Substitutions in a helical minibinder against a bacterial UspA domain

The starting design was a 93-residue minibinder that laid two helices against a bacterial UspA domain-containing protein. All structures and binding effects described here were computed, and they would need confirming by experiment.

Target sequence: MKQDILVPFDGSANATEALRVAIDMAKAFNEKIVLLNVQPSYETPHTKRFFSQSQIDDYRNQMADEAIQPGDDILKQSGVGFMTKIRVGDPREQICKEARADNAEGAACKDLGMRLIVMGSRGLNAVLGSVLGSVSMGVLHNAPCPVVIVPYSC

Starting binder sequence: NEEIEEEIEEIEEELEEAREERKLFKKHIRMFFARLKKYAKKLDKDEDAEKKYNTTFKQLKMSFKMAFAMIEFIEELEEELEEAKKKKKKKKQ

Co-folded model of the target and the binder:
């Protein structure tokens, strides 16, 4: 049985609105939240020329921590069980990967995947006049479970 | 064959990418600076604020280093572009 709620989170106001909706749902279902931030690798031909892998990894981890901290703070005060998670890559792919059942090799028992994705319609780089950002559109096309889109308001 | 023109186009594409990366790191600089100001206001009242200030300052320094690396790379590309344009001018004559 699919269980728990996945909340992609980039620190934006819209993601925060989505997280608050997800908290209400998690309480109603008596389930947990996975708060997910997806970062680029920051590995380009240019950055690799000037920085070690360790320096790039540290920078990526710093950006991830900055993005996820506001959501972590909200969840700590919510009373809902949760975990925070960082993935690296394309957010459209990584969100869907996280929502899928864990197919770990050799596992006798595994998670059947997420019940629900709750996410904002837009992220930090929202384009005015667009209803959905590229990440939410991509997730809708490939999601392995229902998706709740929380519209940008205010 | 316009090998020189292909070289120019390739350099211009790399230049555009490098400028976008510089823009990204400038955005990160602004973000960390705003957070430093926030934590600086709390230094006398919140012991955690000093730790957060110091961590954010390290992050700001790294963002500057990233931005400066892109500036240096952009300068290299601009020199290559100027050289490629000189080759084109000489071949036309």
């Amino acid at each position: 049985m699919k269980q728990d709620i996945l909340v992609p989170f980039d620190g934006s106001a819209n993601a925060t609105e989505a997280l608050r909706v997800a908290i209400d749902m998690a309480k109603a279902f008596n389930e947990k939240i996975v708060l997910l931030n997806v970062q680029p690798s920051y590995e380009t031909p240019h950055t690799k020329r000037f920085f070690s892998q360790s320096q790039i990894d540290d920078y990526r981890n710093q950006m991830a921590d900055e993005a996820i901290q506001p959501g972590d703070d909200i969840l700590k005060q919510s009373g809902v069980g949760f975990m925070t998670k960082i993935r690296v890559g394309d957010p459209r792919e990584q969100i869907c990967k996280e929502a899928r059942a864990d197919n770990a090799e050799g596992a006798a028992c595994k998670d059947l995947g997420m019940r629900l994705i709750v996410m904002g319609s837009r992220g930090l780089n929202a384009v005015l006049g667009s209803v959905l950002g590229s990440v939410s559109m991509g997730v809708l096309h490939n999601a392995p479970c229902p998706v709740v889109i929380v519209p940008y308001s205010c | 064959n316009e090998e020189i023109e292909e070289e120019i186009e390739e350099i211009e594409e790399e230049l555009e990418e490098a400028r976008e990366e510089r823009k990204l790191f400038k955005k990160h600089i602004r973000m960390f600076f705003a957070r430093l100001k926030k934590y600086a206001k709390k230094l006398d009242k919140d012991e955690d604020a000093e730790k957060k200030y110091n961590t954010t300052f390290k992050q700001l320094k790294m963002s500057f280093k990233m931005a400066f690396a892109m500036i240096e790379f952009i300068e290299e590309l601009e020199e290559e572009l100027e050289e490629a344009k000189k080759k084109k001018k000489k071949k036309k004559q």

The binder's first helix set F25, H28 and F32 against a patch formed by the target's Y42, Y59 and M63. Its second helix brought M62, M66 and A69 to a neighboring surface that included the target's F50, F51 and Y59. Salt bridges joined binder R35 to target E66 and binder E76 to target R49. Each variant was made from the best design so far, called the template, and compared with it. Substitution positions always refer to the binder.

The first variant changed S to K at position 63, in the second helix, where the serine hydrogen-bonded to the target's Y59. Its predicted interaction lost strength against the template. No reliable binding arrangement emerged, which suggested that a long, charged side chain fitted poorly where a small hydroxyl had sat.

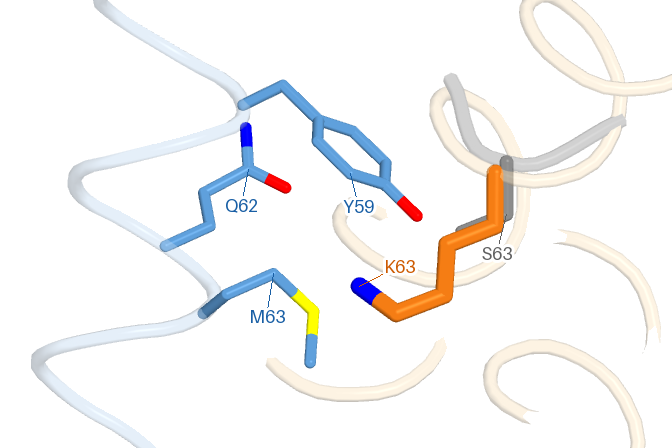
S to K at position 63 beside target Y59, Q62 and M63, with the old side chain gray, the new one orange and target residues blue. Dashes in these pictures mark polar contacts in a single prediction; only those that persist from model to model count as bonds in the text.

The same serine, with its bond to target Y59, was next replaced by S to W at position 63. The computed effect on binding was unfavorable. Again the binder could not be placed with confidence. Tryptophan carries no charge, so bulk or the missing hydroxyl was the likelier common cause, and serine stayed.

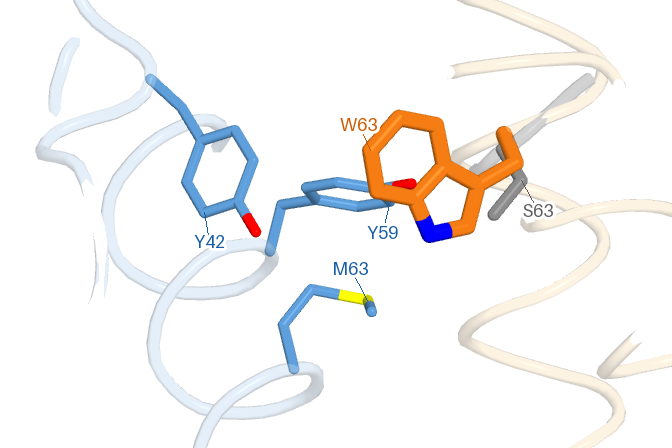
S to W at position 63, laid onto the earlier design's pose, with target Y42, Y59 and M63.

Farther along that helix, F to E at position 73 replaced a ring resting against the target's H46. Compared with the template, this binder showed a large gain in predicted affinity. The glutamate hydrogen-bonded to target H46, touched F50 and formed a salt bridge with R49, while binder E14, E17 and A18 also reached that histidine. A carboxylate probably suited these polar neighbors better than a phenyl ring. This variant became the template.

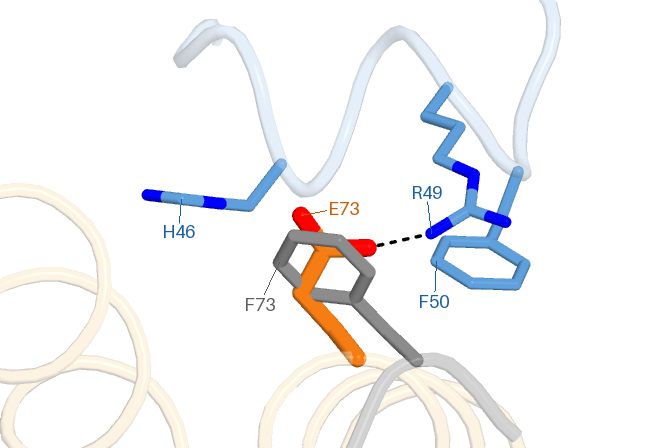
F to E at position 73, with target H46, R49 and F50.

In the first helix, R to K at position 35 altered a residue that lay against target E66, forming a salt bridge and a hydrogen bond to its backbone. With lysine present, the binder's hold was predicted to tighten. Only the salt bridge remained, and binder Q59 also let go of that glutamate, so the contacts did not explain the gain. K35 was carried forward.

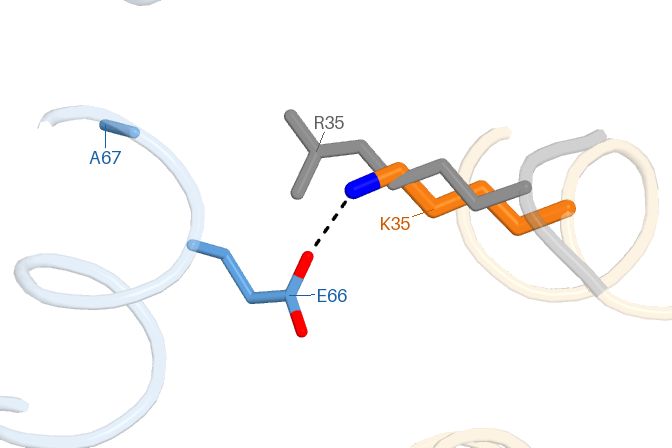
R to K at position 35, with target E66 and A67.

The substitution M to Q at position 66 exchanged a second-helix side chain lying against the target's F51 and Y59. What it did, in the model, was sharply reduce binding. No dependable pose was found. Glutamine is about as long as methionine, but its amide presumably paid a price for leaving water to sit between aromatic rings.

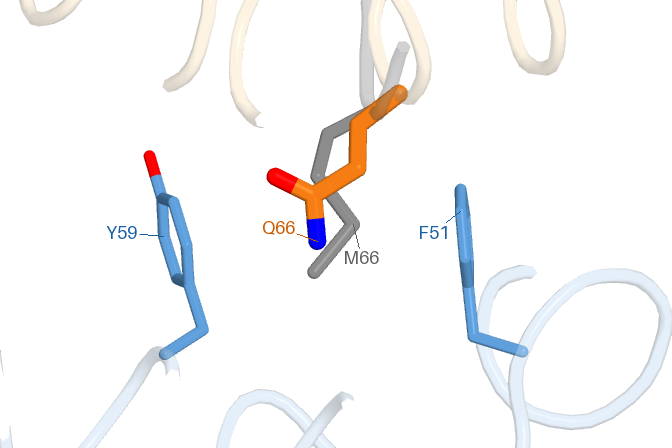
M to Q at position 66, laid onto the earlier design's pose, with target F51 and Y59.

Next came F to P at position 32, where the first-helix phenylalanine leaned on target M63 and E66. In this binder, the substitution greatly reduced predicted binding. Proline made no lasting contact with the target. It also lacks the backbone hydrogen that a helix needs, so lost packing and a disturbed helix may both have contributed.

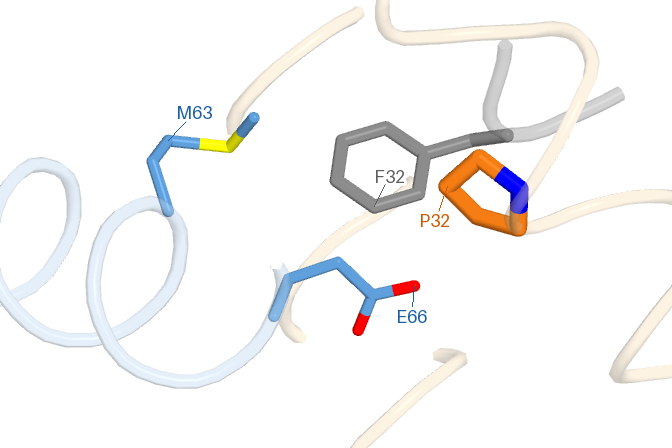
F to P at position 32, with target M63 and E66.

Earlier in the first helix, E to Y at position 21 replaced a glutamate that hydrogen-bonded to target T44 and touched H46. The modelled interaction gained strength over the template. Tyrosine settled against the target's loop residues P40, Y42 and T44 and hydrogen-bonded to the backbone of Y42. Binder S63, M66 and M70 picked up contacts, while E14, A18 and F25 gave some up. A broad ring with a polar tip seemed to match the loop well, and Y21 joined the template.

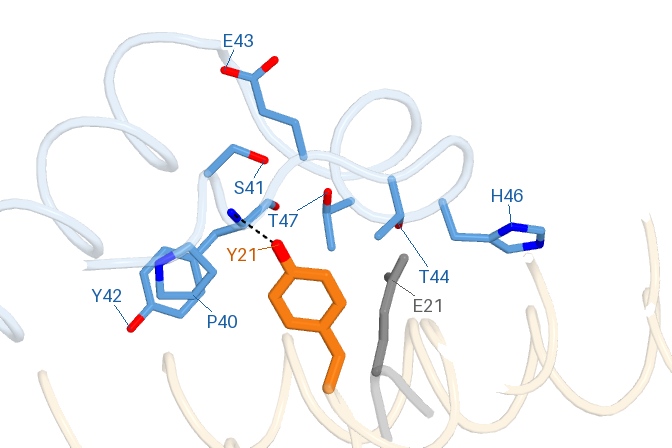
E to Y at position 21, with target P40, S41, Y42, E43, T44, H46 and T47.

One turn away, F to T at position 25 removed a ring that contacted both Y42 and Y59 of the target. The computed verdict on binding was strongly unfavorable. Threonine only grazed target Y59, and binder L24 and S63 lost their contacts with the two tyrosines. The phenylalanine had apparently filled this space and helped seat the residues around it.

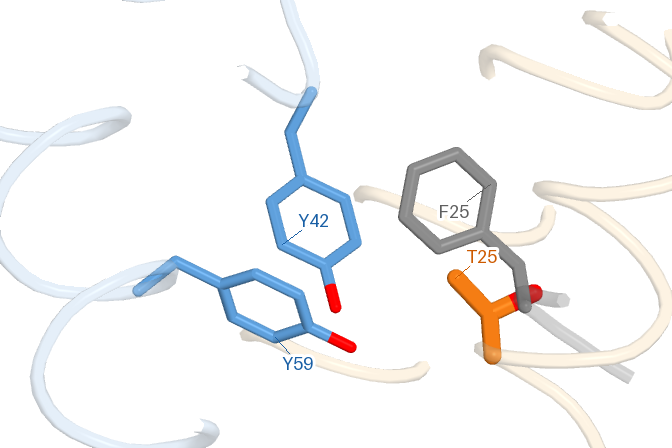
F to T at position 25, with target Y42 and Y59.

In the second helix, K to R at position 65 changed a side chain running along the target's F51. Relative to the template, predicted affinity was essentially unchanged. Arginine met the same ring, probably because either residue offers a long hydrocarbon stem. The template kept its lysine.

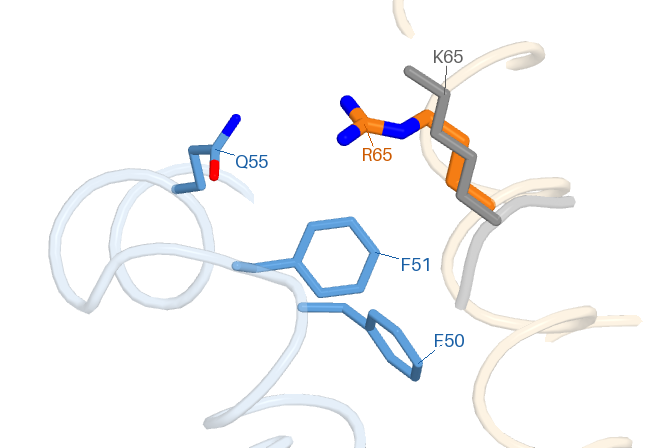
K to R at position 65, with target F50, F51 and Q55.

The substitution K to E at position 27 reversed the charge of a first-helix residue that had no persistent contact with the target. With it in place, the binder's hold was expected to stay about the same. Glutamate reached target N125 and hydrogen-bonded to it, but such a peripheral bond may gain little over bonding to water. It was not adopted.

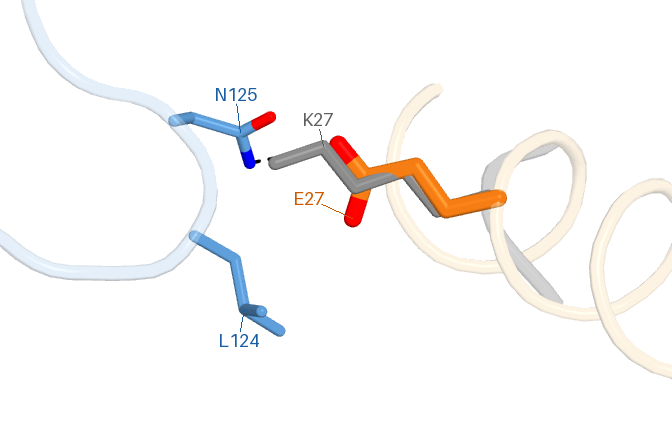
K to E at position 27, with target L124 and N125.

Another variant made the substitution E to D at position 73. In the current template, this glutamate lay against target H46 and hydrogen-bonded to its backbone and to T44. The effect was to reduce predicted binding. Aspartate still bonded to both target residues, but no longer to the backbone of H46. The same charge on a shorter side chain apparently lacked the reach.

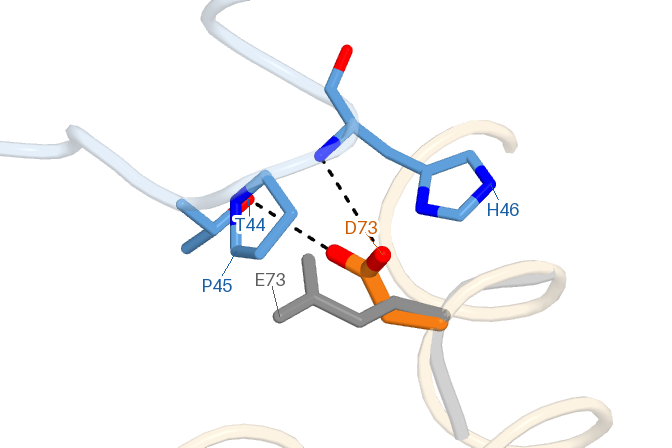
E to D at position 73, with target T44, P45 and H46.

Then came M to L at position 66, whose methionine by now touched target T47, F51, I56 and Y59. This substitution did not appreciably alter computed binding. Leucine kept all those contacts except the one with I56, suggesting that another sizable nonpolar side chain could do the job. Methionine remained in the template.

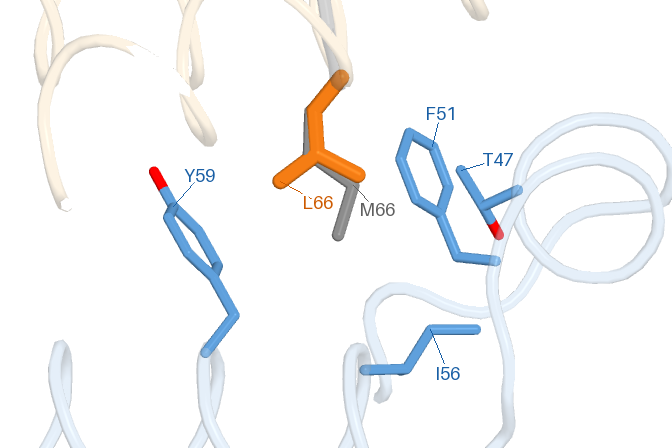
M to L at position 66, with target T47, F51, I56 and Y59.

The substitution S to L at position 63 replaced a serine that now nestled against target Y59 as well as bonding to it. The predicted interaction lost much of its strength. Leucine scarcely met that tyrosine, and binder F25 and M62 lost touch with it too. Together with the lysine and tryptophan results, this pointed to a tight site where larger side chains pushed the surfaces apart.

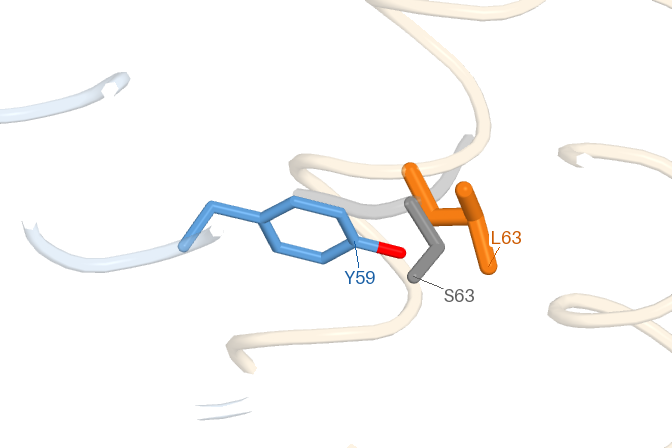
S to L at position 63, with target Y59.

With E to L at position 73, a nonpolar residue took the place of the glutamate bonded to target T44 and the H46 backbone. The binding prediction was unfavorable. Leucine still touched target H46 but formed no hydrogen bonds. As with the original phenylalanine, nonpolar contact alone seemed a poorer match for this spot.

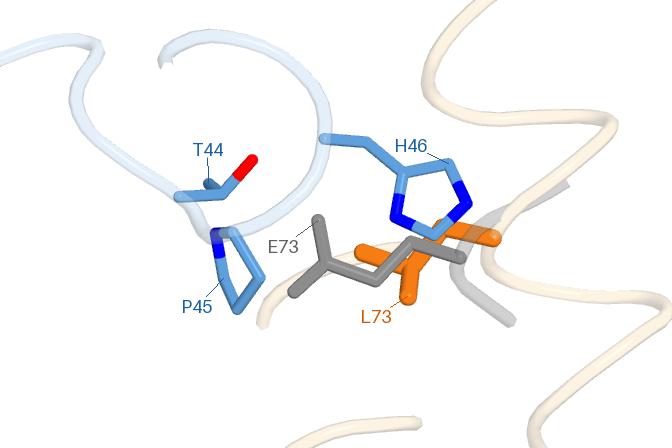
E to L at position 73, with target T44, P45 and H46.

The substitution M to G at position 66 removed the side chain lodged among target T47, F51, I56 and Y59. Against the template, this binder showed a large loss of predicted affinity. Its position on the target became uncertain. Glycine would leave the hydrophobic site empty and also tends to loosen helices.

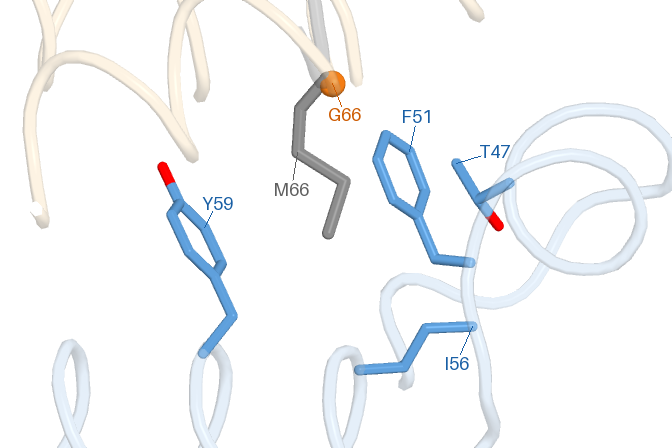
M to G at position 66, laid onto the earlier design's pose, with target T47, F51, I56 and Y59.

In the first helix, Y to R at position 21 exchanged the ring that covered target P40, Y42 and T44 and bonded to the Y42 backbone. With arginine there, the hold was predicted to loosen greatly. It touched target T44 and bonded to the backbone of S41 but left P40 and Y42, and binder E73 lost its bond to the target's H46 backbone. Since glutamate had also done worse than tyrosine, the loop appeared to prefer a flat ring over a flexible chain of either charge.

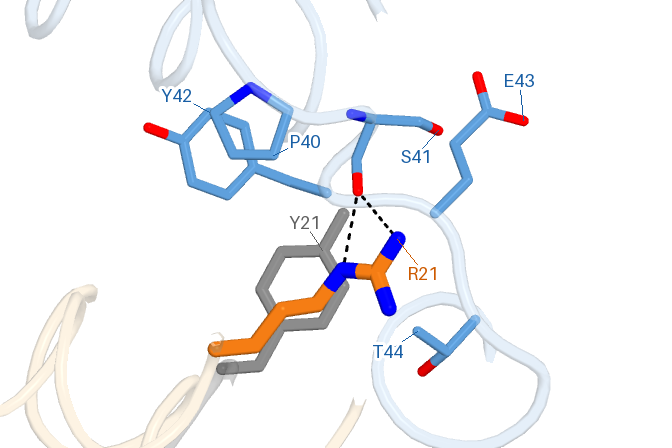
Y to R at position 21, with target P40, S41, Y42, E43 and T44.

The methionine touching target T47, F51, I56 and Y59 was also exchanged by M to V at position 66. This cut modelled binding steeply. Valine reached only F51, and binder E73 lost its bonds to target T44 and the H46 backbone. Because leucine had been tolerated and glutamine had not, the site seemed to require both length and nonpolar character.

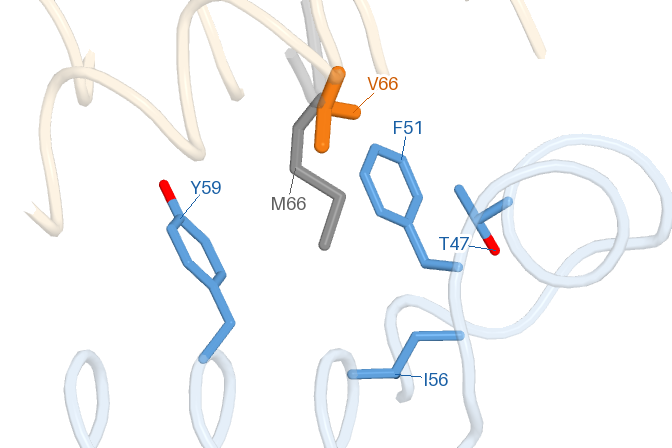
M to V at position 66, with target T47, F51, I56 and Y59.

The substitution K to V at position 27 replaced the lysine that stayed largely clear of the target. In this binder, it left predicted binding about where it was. Valine touched target L124, but like glutamate it added a contact without a clear benefit, and it was not kept.

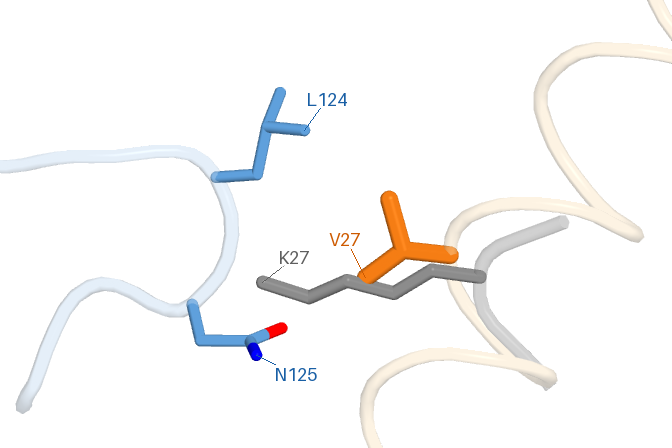
K to V at position 27, with target L124 and N125.

The best design overall therefore combined F to E at position 73, R to K at position 35 and E to Y at position 21. It was predicted to bind far better than the starting design, with a confidently modelled interface.

Final binder sequence: NEEIEEEIEEIEEELEEAREYRKLFKKHIRMFFAKLKKYAKKLDKDEDAEKKYNTTFKQLKMSFKMAFAMIEEIEELEEELEEAKKKKKKKKQ

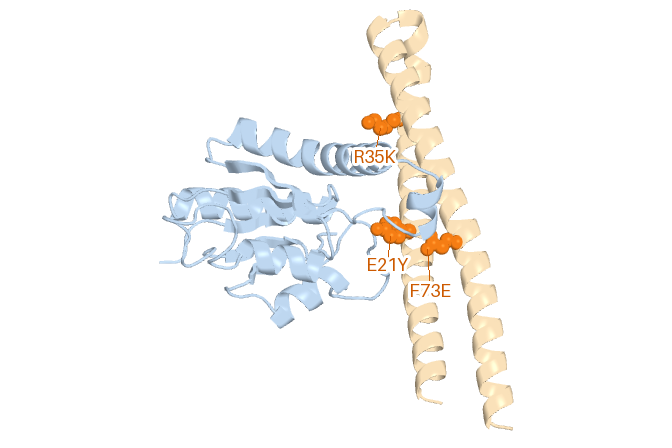
The whole final complex, with the target pale blue, the binder pale orange and side chains that differ from the start as orange spheres.

Taken together, the predictions favored a snug, largely nonpolar center around the target's Y42, F51, Y59 and M63. On the binder, this meant phenylalanine at positions 25 and 32, methionine or leucine at 66, and a small serine at 63 bonding to target Y59. Toward the ends, they favored tyrosine at 21 over the target's P40 to T44 loop, glutamate at 73 reaching target T44 and H46, and lysine at 35 paired with target E66. Position 27 was indifferent to the substitutions tried, and 65 accepted lysine or arginine. The changes to avoid, by these predictions, were added bulk at 63, short or polar side chains at 66, loss of the ring at 21 or 25, proline at 32, and a shorter or nonpolar residue at 73.